Minibinder design against peptidyl-prolyl cis-trans isomerase FKBP42

The target is FKBP42, with the sequence: MKEKANVAFQENRFDAALEGYQYCADLIQAMGSCTPELVTALQVIRANVVMVLLKQSQYETAALAATMLLDDEEYPLPEDLLVKVLYRRGLASKNMGNIDAALADFKAAVQFSLPTHNVAAEREIALLSKRV

The starting binder has the sequence: MSDSEARRIARVFYIIFVPSRSRRRFSPEVLARLRSLYEDARRNPRRPTREARLFRAFLDERER

A model of the two together, with the target as the first chain:
Amino acid sequence: MKEKANVAFQENRFDAALEGYQYCADLIQAMGSCTPELVTALQVIRANVVMVLLKQSQYETAALAATMLLDDEEYPLPEDLLVKVLYRRGLASKNMGNIDAALADFKAAVQFSLPTHNVAAEREIALLSKRV
Amino acid sequence: MSDSEARRIARVFYIIFVPSRSRRRFSPEVLARLRSLYEDARRNPRRPTREARLFRAFLDERER
Repeated sequence: MKEKANVAFQENRFDAALEGYQYCADLIQAMGSCTPELVTALQVIRANVVMVLLKQSQYETAALAATMLLDDEEYPLPEDLLVKVLYRRGLASKNMGNIDAALADFKAAVQFSLPTHNVAAEREIALLSKRV
Repeated sequence: MSDSEARRIARVFYIIFVPSRSRRRFSPEVLARLRSLYEDARRNPRRPTREARLFRAFLDERER
């Protein structure tokens, strides 16, 4: 049905995007050490790949990838990316049934968003806090 | 699994885990889990791509 055609189209878009991301990653890997701008570009690419993994239902891989990004003390994520990666790991954990881990990540995303209202993360917290 | 699907999975693992930053080490448990997830996601090891070889080399290096 139409959903199958949409999935095939999205898969083709994902493959093209991943090819471009890989080209950037290859350049960064070949340089050995990176300027802050290249590190930021790589971290943006990786954050986008976490989203691709979520869309493909690769939840454990997405959570591991997100954890790698969040735990990098040498190249910490900018706050904007930090919030996105926390939210995405929360989604991955939720879909794996790890509710406590998901809540922790969504709450952290809300905290790092302040004073901005993180509507998406607050909605997820409300949904997971429902009885039953 | 198709060859294009296998290439996509190898690219994802390469992008996420391989381009080096620090020489941080993952725990042996995390590395073992990553290797398991990679092999499960591929399902067709008979046609290793460049990306798959690079990711396996990365895992081997981190495990020593």

All structures and binding effects described here are computed predictions that only experiments could confirm.

Under I16L/L37H, the interface with the target is predicted to be about as strong as before. The starting binder has no reliably modelled position on the target, so there are no old contacts to compare. In the variant, Leu16 in the binder's first helix lies against target Arg46, Val49 and Ala65, and its backbone hydrogen-bonds to Arg46. His37, in the second helix, rests on target Glu60. These contacts bring no clear gain, and the starting binder remains the parent sequence, on which the next variant is built.

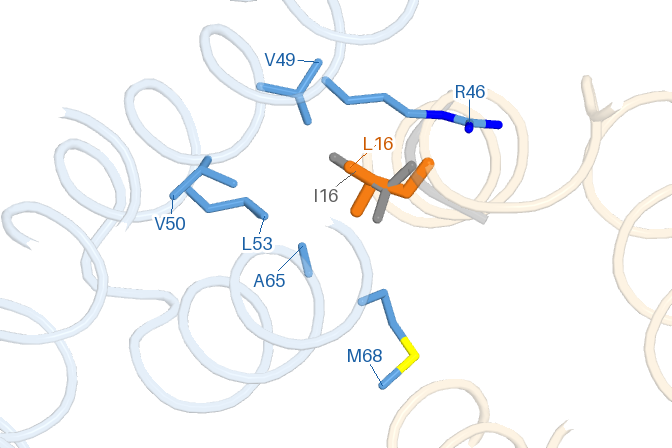
I16L is shown near target Arg46, Val49 and Ala65, with the old side chain gray, the new one orange and target residues blue. These views use one predicted model apiece and draw its polar contacts as dashes; some don't hold up in repeat predictions, and the text doesn't count them.

V18F/S20G/E51F is expected to make the binder less potent at binding the target. Two replacements fall in the loop after the first helix, and the other exchanges an acid for an aromatic ring in the third helix. Neither this variant nor the parent sequence docks convincingly, so contacts cannot explain the decline. The replacements are dropped.

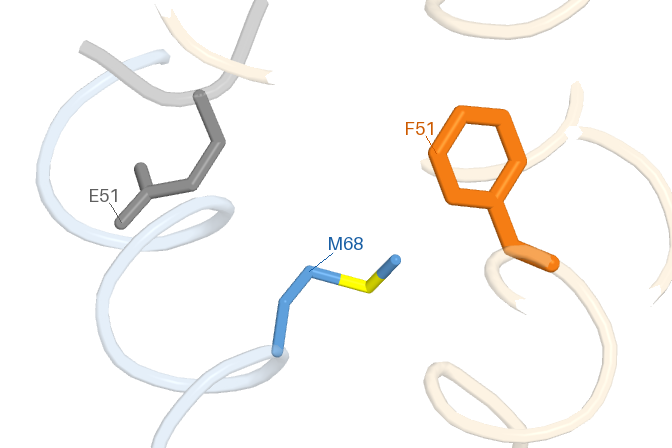
E51F is shown near target Met68, with the old binder laid onto the new pose.

Judged against the parent sequence, the R11V/L37M variant has a looser predicted hold on the target. It trades a long, positive side chain in the first helix for a short, nonpolar one, and puts a flexible methionine in the second. The binding mode stays uncertain, leaving the cause unknown, and neither replacement is kept.

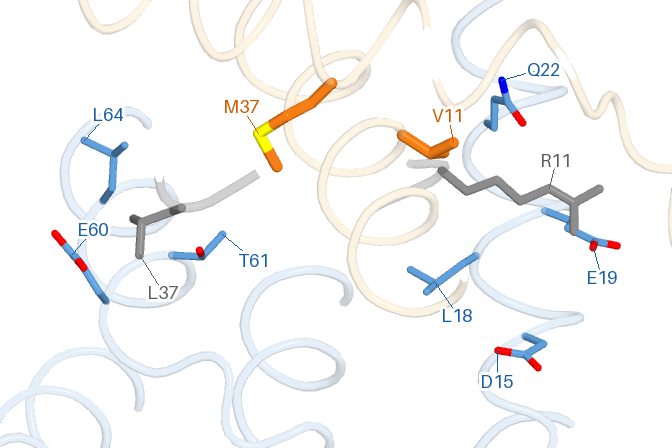
R11V and L37M are shown with target residues including Leu18, Glu19, Gln22, Glu60 and Leu64.

For the V12A/I16M/V30I variant, predicted binding improves, and the binder now takes up a well-defined position. Binder Ala12 sits against target Leu53. Met16 reaches target Arg46, Val49, Ala65 and Leu69, with a backbone hydrogen bond to Arg46, while Ile30 only grazes target Leu64. A small side chain beside a long, adaptable one may let the first helix settle onto this largely nonpolar patch, though their separate contributions are unknown. This variant becomes the parent sequence.

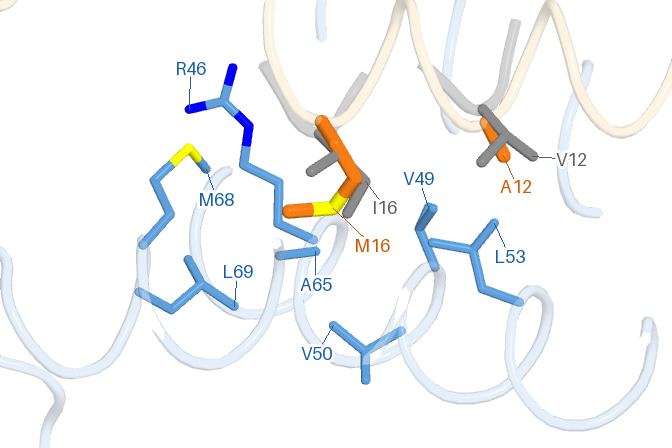
I16M and V12A are shown with target residues including Arg46, Val49, Leu53, Ala65 and Leu69.

Under A12L/Y14L/I30V, the predicted interface becomes much weaker, and the binder's placement is uncertain again. In the parent sequence, Ala12 meets target Leu53, and Tyr14 lies along target Gln22 and Asp26, hydrogen-bonding to the latter. Leucine could crowd the first site and cannot make that bond at the second. Either might matter more than shortening Ile30, which has little target contact to lose. All three are discarded.

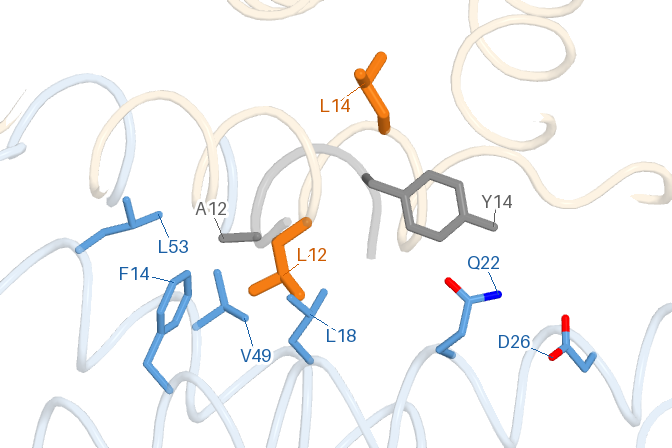
A12L and Y14L are shown with target residues including Gln22, Asp26, Val49 and Leu53.

M1H leaves the binder's predicted potency essentially unchanged. Met1, at the binder's tip, only brushes target Gln58, and histidine finds no lasting partner. Binder Arg24 also slips off target Met68 without evident cost. The first residue appears to contribute little, and methionine stays.

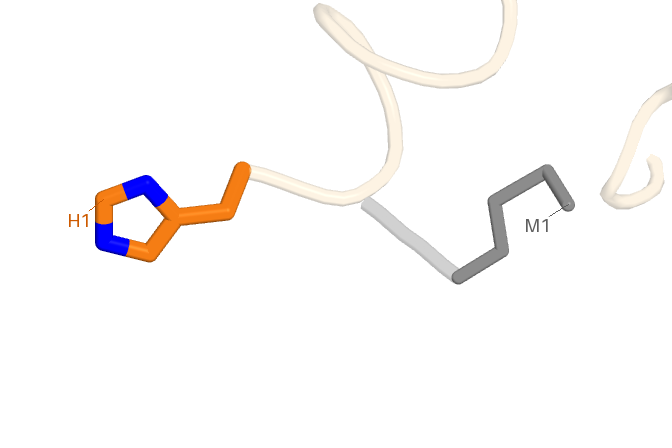
M1H is shown with the old binder laid onto the new pose, and no target residue is close enough to be drawn.

Compared with the parent sequence, the I9L variant has a firmer predicted grip. Both side chains rest against target Gln58, but the surroundings shift: binder Arg8 gains contact with target Phe14 and Asp15, and binder Arg33 with target Leu64, while binder Phe17 leaves target Ala65. Leucine favors a helix more than isoleucine, which branches close to the backbone, so it may seat the first helix better. I9L is carried forward.

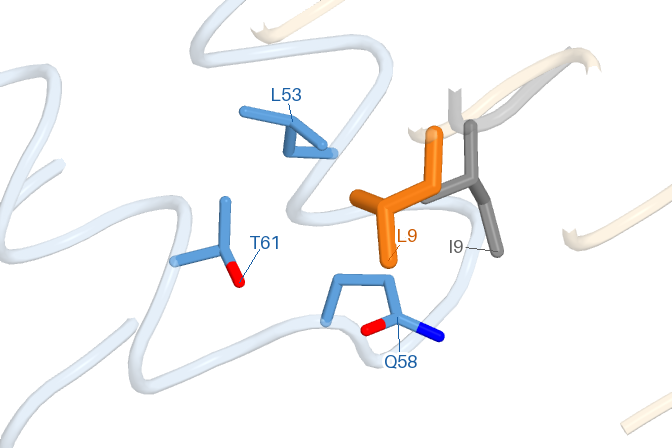
I9L is shown beside target Leu53, Gln58 and Thr61.

For the F17Y variant, binding to the target is predicted to improve. The ring, at the end of the binder's first helix, lies against target Met68 with or without the hydroxyl, a favorable pairing of aromatic and sulfur-containing side chains. No new hydrogen bond appears, and binder Arg8 loses some packing against target Asp15, so the contacts do not account for the gain. Tyr17 enters the parent sequence.

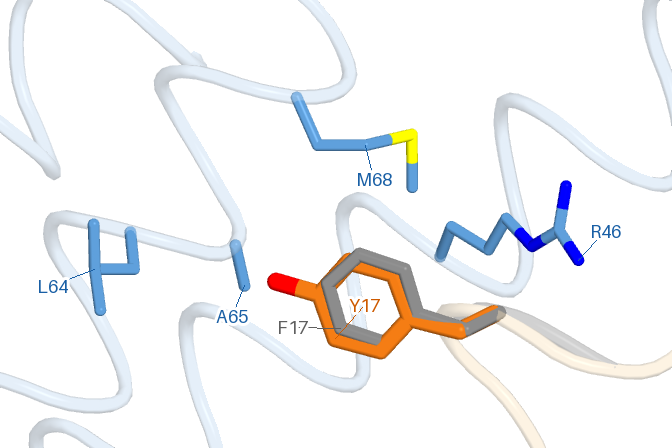
F17Y is shown with target Arg46, Leu64, Ala65 and Met68.

Under R8K/A12V/R21D/R24K, the interface is expected to weaken greatly, and no dependable docking remains. In the parent sequence, Arg8 forms a salt bridge with target Asp15, hydrogen-bonds to Gln56 and lies against Leu18. Binder Arg24 pairs with target Asp72 and bonds to the backbone of Met68. Lysine keeps the charge but lacks arginine's broad hydrogen-bonding head. The variant also reverses the charge of binder Arg21, next to target Gly32, and adds bulk against target Leu53. Any of these could contribute, and none is retained.

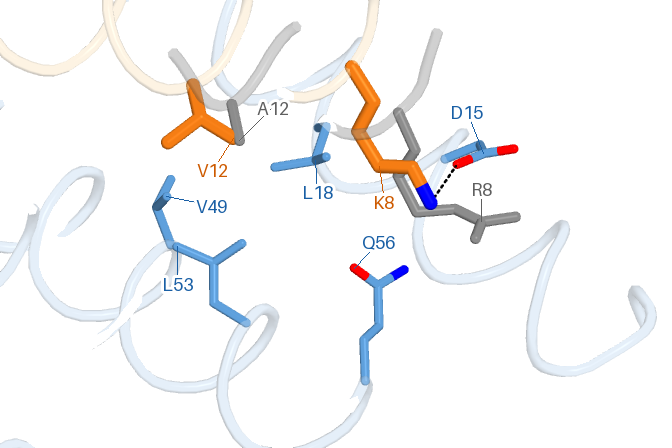
R8K and A12V are shown with target Asp15, Leu18, Val49, Leu53 and Gln56.

S4R/A10L/Y17F/R23P renders the binder more potent in the prediction. Where Ser4 scarcely reached target Asp15, Arg4 forms a salt bridge with it, hydrogen-bonds to Asn12 and lies against Glu11. A positive side chain suits this acidic patch and is a plausible source of the gain, although it is not tested alone. Binder positions 10 and 23 stay clear of the target, and the restored Phe17 still meets target Met68, so the hydroxyl seems dispensable here. All four replacements pass into the parent sequence.

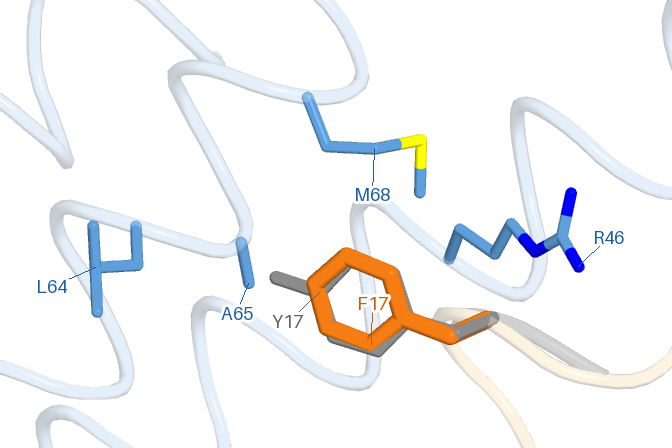
Y17F is shown with target Arg46, Leu64, Ala65 and Met68.

Against that parent sequence, the modelled hold of R4Q/E5D/S20T/L37M is far looser. Binder Gln4 hydrogen-bonds to target Asp15 but gives up arginine's salt bridge and its contacts with Glu11 and Asn12. Binder Arg8 also loses its salt bridge to Glu11. Elsewhere the changes look helpful: Asp5 avoids the like-charge approach of Glu5 to target Glu11, Thr20 adds contact with target Leu42, and Met37 shifts from target Glu60 to Thr61 and Leu64. The lost charge pairing may outweigh these, and the variant is set aside.

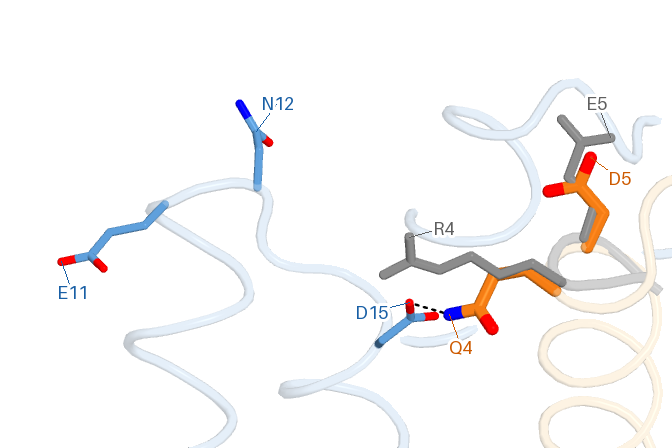
R4Q and E5D are shown beside target Glu11, Asn12 and Asp15.

For the S20G/N44H variant, predicted binding deteriorates sharply. The backbone of binder Ser20 hydrogen-bonds to target Gln29, whereas glycine hardly touches that residue. Nearby, binder Arg21 loses target Cys34, Ser22 loses its bond to target Glu74, and Ile15 leaves target Val49. Position 44 has no lasting target contact in either form. The loop seems to rearrange, but the pairing prevents blaming glycine alone. Neither replacement is adopted.

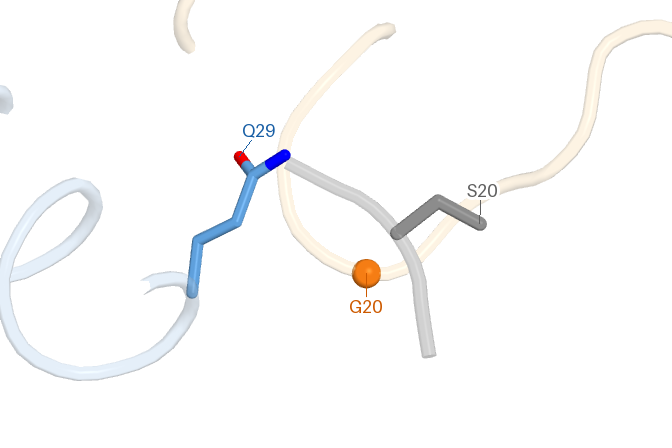
S20G is shown beside target Gln29.

Under S2T/S20G/R24A, the computed interface is neither clearly stronger nor weaker. Gly20 again loses the bond to target Gln29, and Ala24 gives up arginine's links to target Met68 and Asp72. Binder position 2 stays away from the target. Binder Pro19 gains contact with target Ala25, and Pro23 with Met68, which might compensate, but the contacts do not fully explain the tolerance. Glycine at 20 is evidently not always costly. The parent sequence stands.

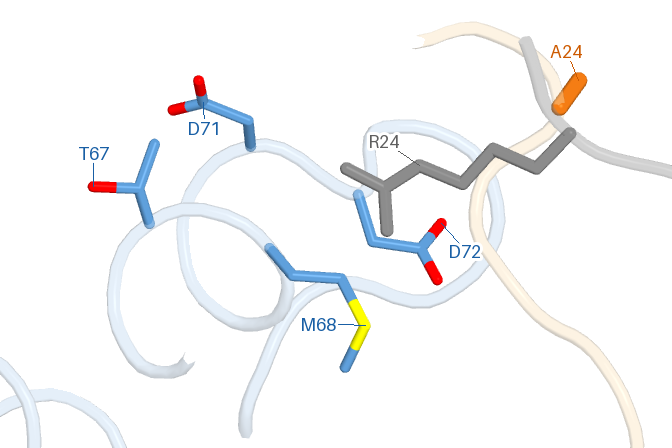
R24A is shown with target Thr67, Met68, Asp71 and Asp72, in the variant that also carries S2T/S20G.

R24A by itself makes the binder less potent, according to the prediction. Alanine cannot reproduce the salt bridge to target Asp72 or the hydrogen bond to the backbone of Met68. Binder Ser22 also loses target Glu74, and Pro19 leaves target Gln29. Arg24 probably helps fasten this loop to an acidic stretch of the target, though the preceding variant shows that its value depends on the rest of the sequence. Arginine is retained.

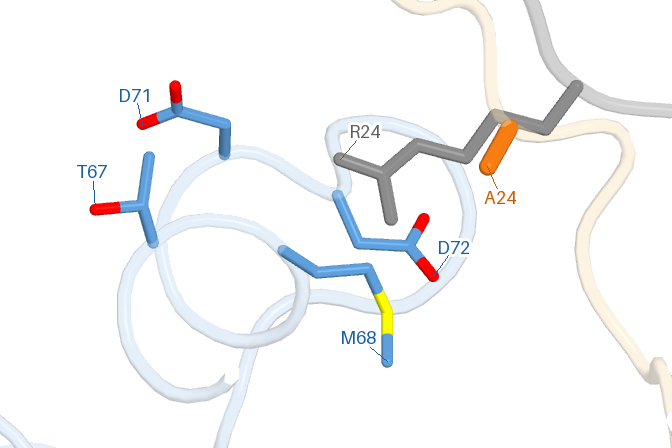
The single replacement R24A is shown with target Thr67, Met68, Asp71 and Asp72.

Relative to the parent sequence, Y14R has a much looser predicted hold. Binder Arg14 still lies against target Gln22 and forms a salt bridge with Asp26, but it loses tyrosine's packing on that aspartate. Further along the helix, binder Arg4 and Arg8 both lose interactions with target Glu11. The site seems to favor a flat ring with a hydroxyl over a complementary charge, consistent with the earlier decline in the variant containing Leu14. Tyr14 stays.

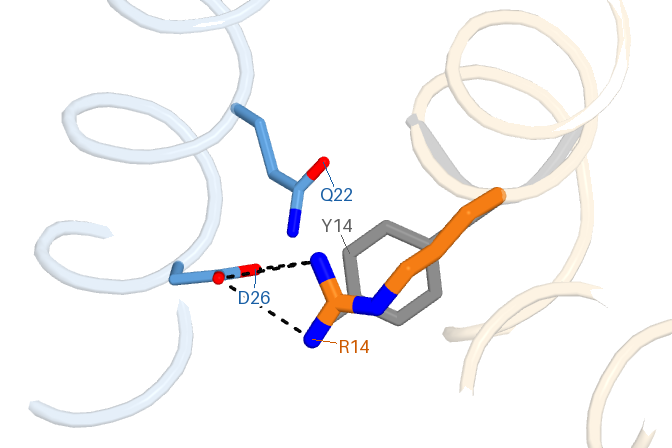
Y14R is shown beside target Gln22 and Asp26.

For the N44H/P45T variant, binding is expected to improve. These positions lie at the end of the binder's second helix and in the following loop, and neither engages the target before or after. The only contact change is a lost hydrogen bond from binder Arg8 to the backbone of target Glu11, which does not explain a gain. An effect on the binder's own fold is possible. Both replacements join the parent sequence.

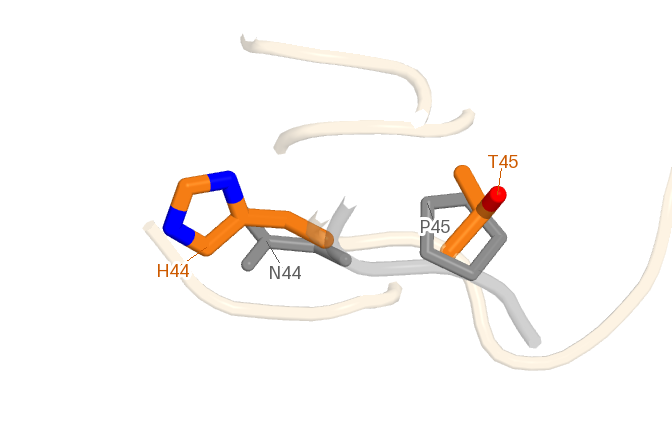
N44H and P45T are shown, with no target residue close enough to be drawn.

Under M16L, the predicted interface stays about as strong. Binder Leu16 preserves the backbone hydrogen bond to target Arg46 and the packing against Arg46, Val49 and Ala65, but falls short of Met68 and Leu69. Covering the nearer part of this patch appears to be enough. With no clear advantage to leucine, Met16 remains.

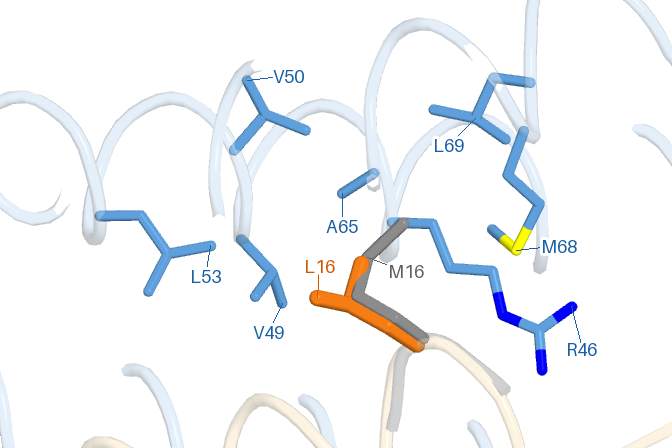
M16L is shown with target residues including Arg46, Val49, Ala65, Met68 and Leu69.

R4K/L9F/F17Y lowers the binder's predicted potency. Lys4 keeps the bonds to target Asn12 and Asp15 but no longer lies against Glu11. Phe9 adds target Leu53 to leucine's contacts with Gln58 and Thr61, Tyr17 stays on target Met68, and binder Leu37 leaves target Glu60. Since tyrosine at 17 helped earlier, the lysine or the bulkier residue at 9 is the likelier cause, though the three cannot be separated. They are not kept.

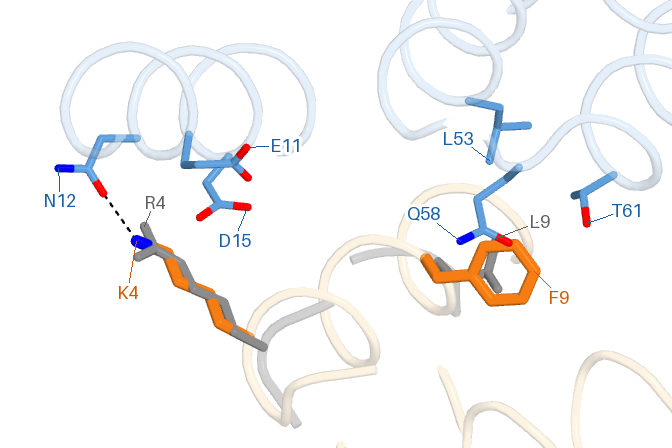
L9F and R4K are shown with target Glu11, Asn12, Asp15, Leu53, Gln58 and Thr61.

The best design overall is the N44H/P45T variant, which also carries S4R/I9L/A10L/V12A/I16M/R23P/V30I. It has a confidently modelled interface and is predicted to bind far better than the starting binder.

Its sequence is: MSDREARRLLRAFYIMFVPSRSPRRFSPEILARLRSLYEDARRHTRRPTREARLFRAFLDERER

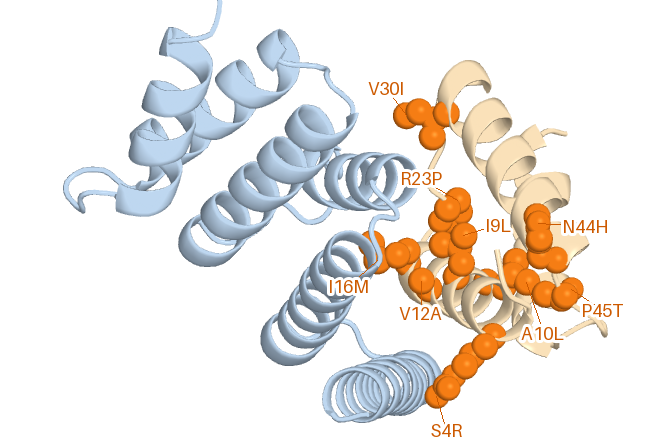
The final complex is shown with the target pale blue, the binder pale orange and the side chains that differ from the start as orange spheres.

The predictions favor a binder whose first helix carries most of the interface. Near its start, Arg4 and Arg8 meet the target's acidic Glu11 and Asp15. Further along, Leu9 rests on target Gln58 and Thr61, a small Ala12 fits against Leu53, and Tyr14 both covers and hydrogen-bonds to Asp26. Position 16 suits methionine or leucine against target Val49 and Ala65, and position 17 suits an aromatic ring against Met68. The backbones of binder Ile15, Met16 and Pro19 all hydrogen-bond to target Arg46.

The following loop extends the interface, with binder Arg21 bonding to the backbone of target Ile28 and Ser33, Ser22 to Glu74, and Arg24 to Asp72. Binder Arg33 and Glu51 add polar links to target Glu60 and Gln22, respectively, though their individual worth is untested.

The clearest things to avoid, in these predictions, are exchanging Tyr14 for arginine and removing Arg24 on its own. Larger residues at 12, lysine or glutamine in place of the interface arginines, and glycine at 20 also call for caution, although that evidence comes from combined replacements and is mixed for glycine. An added salt bridge or hydrophobic contact does not by itself secure better predicted binding.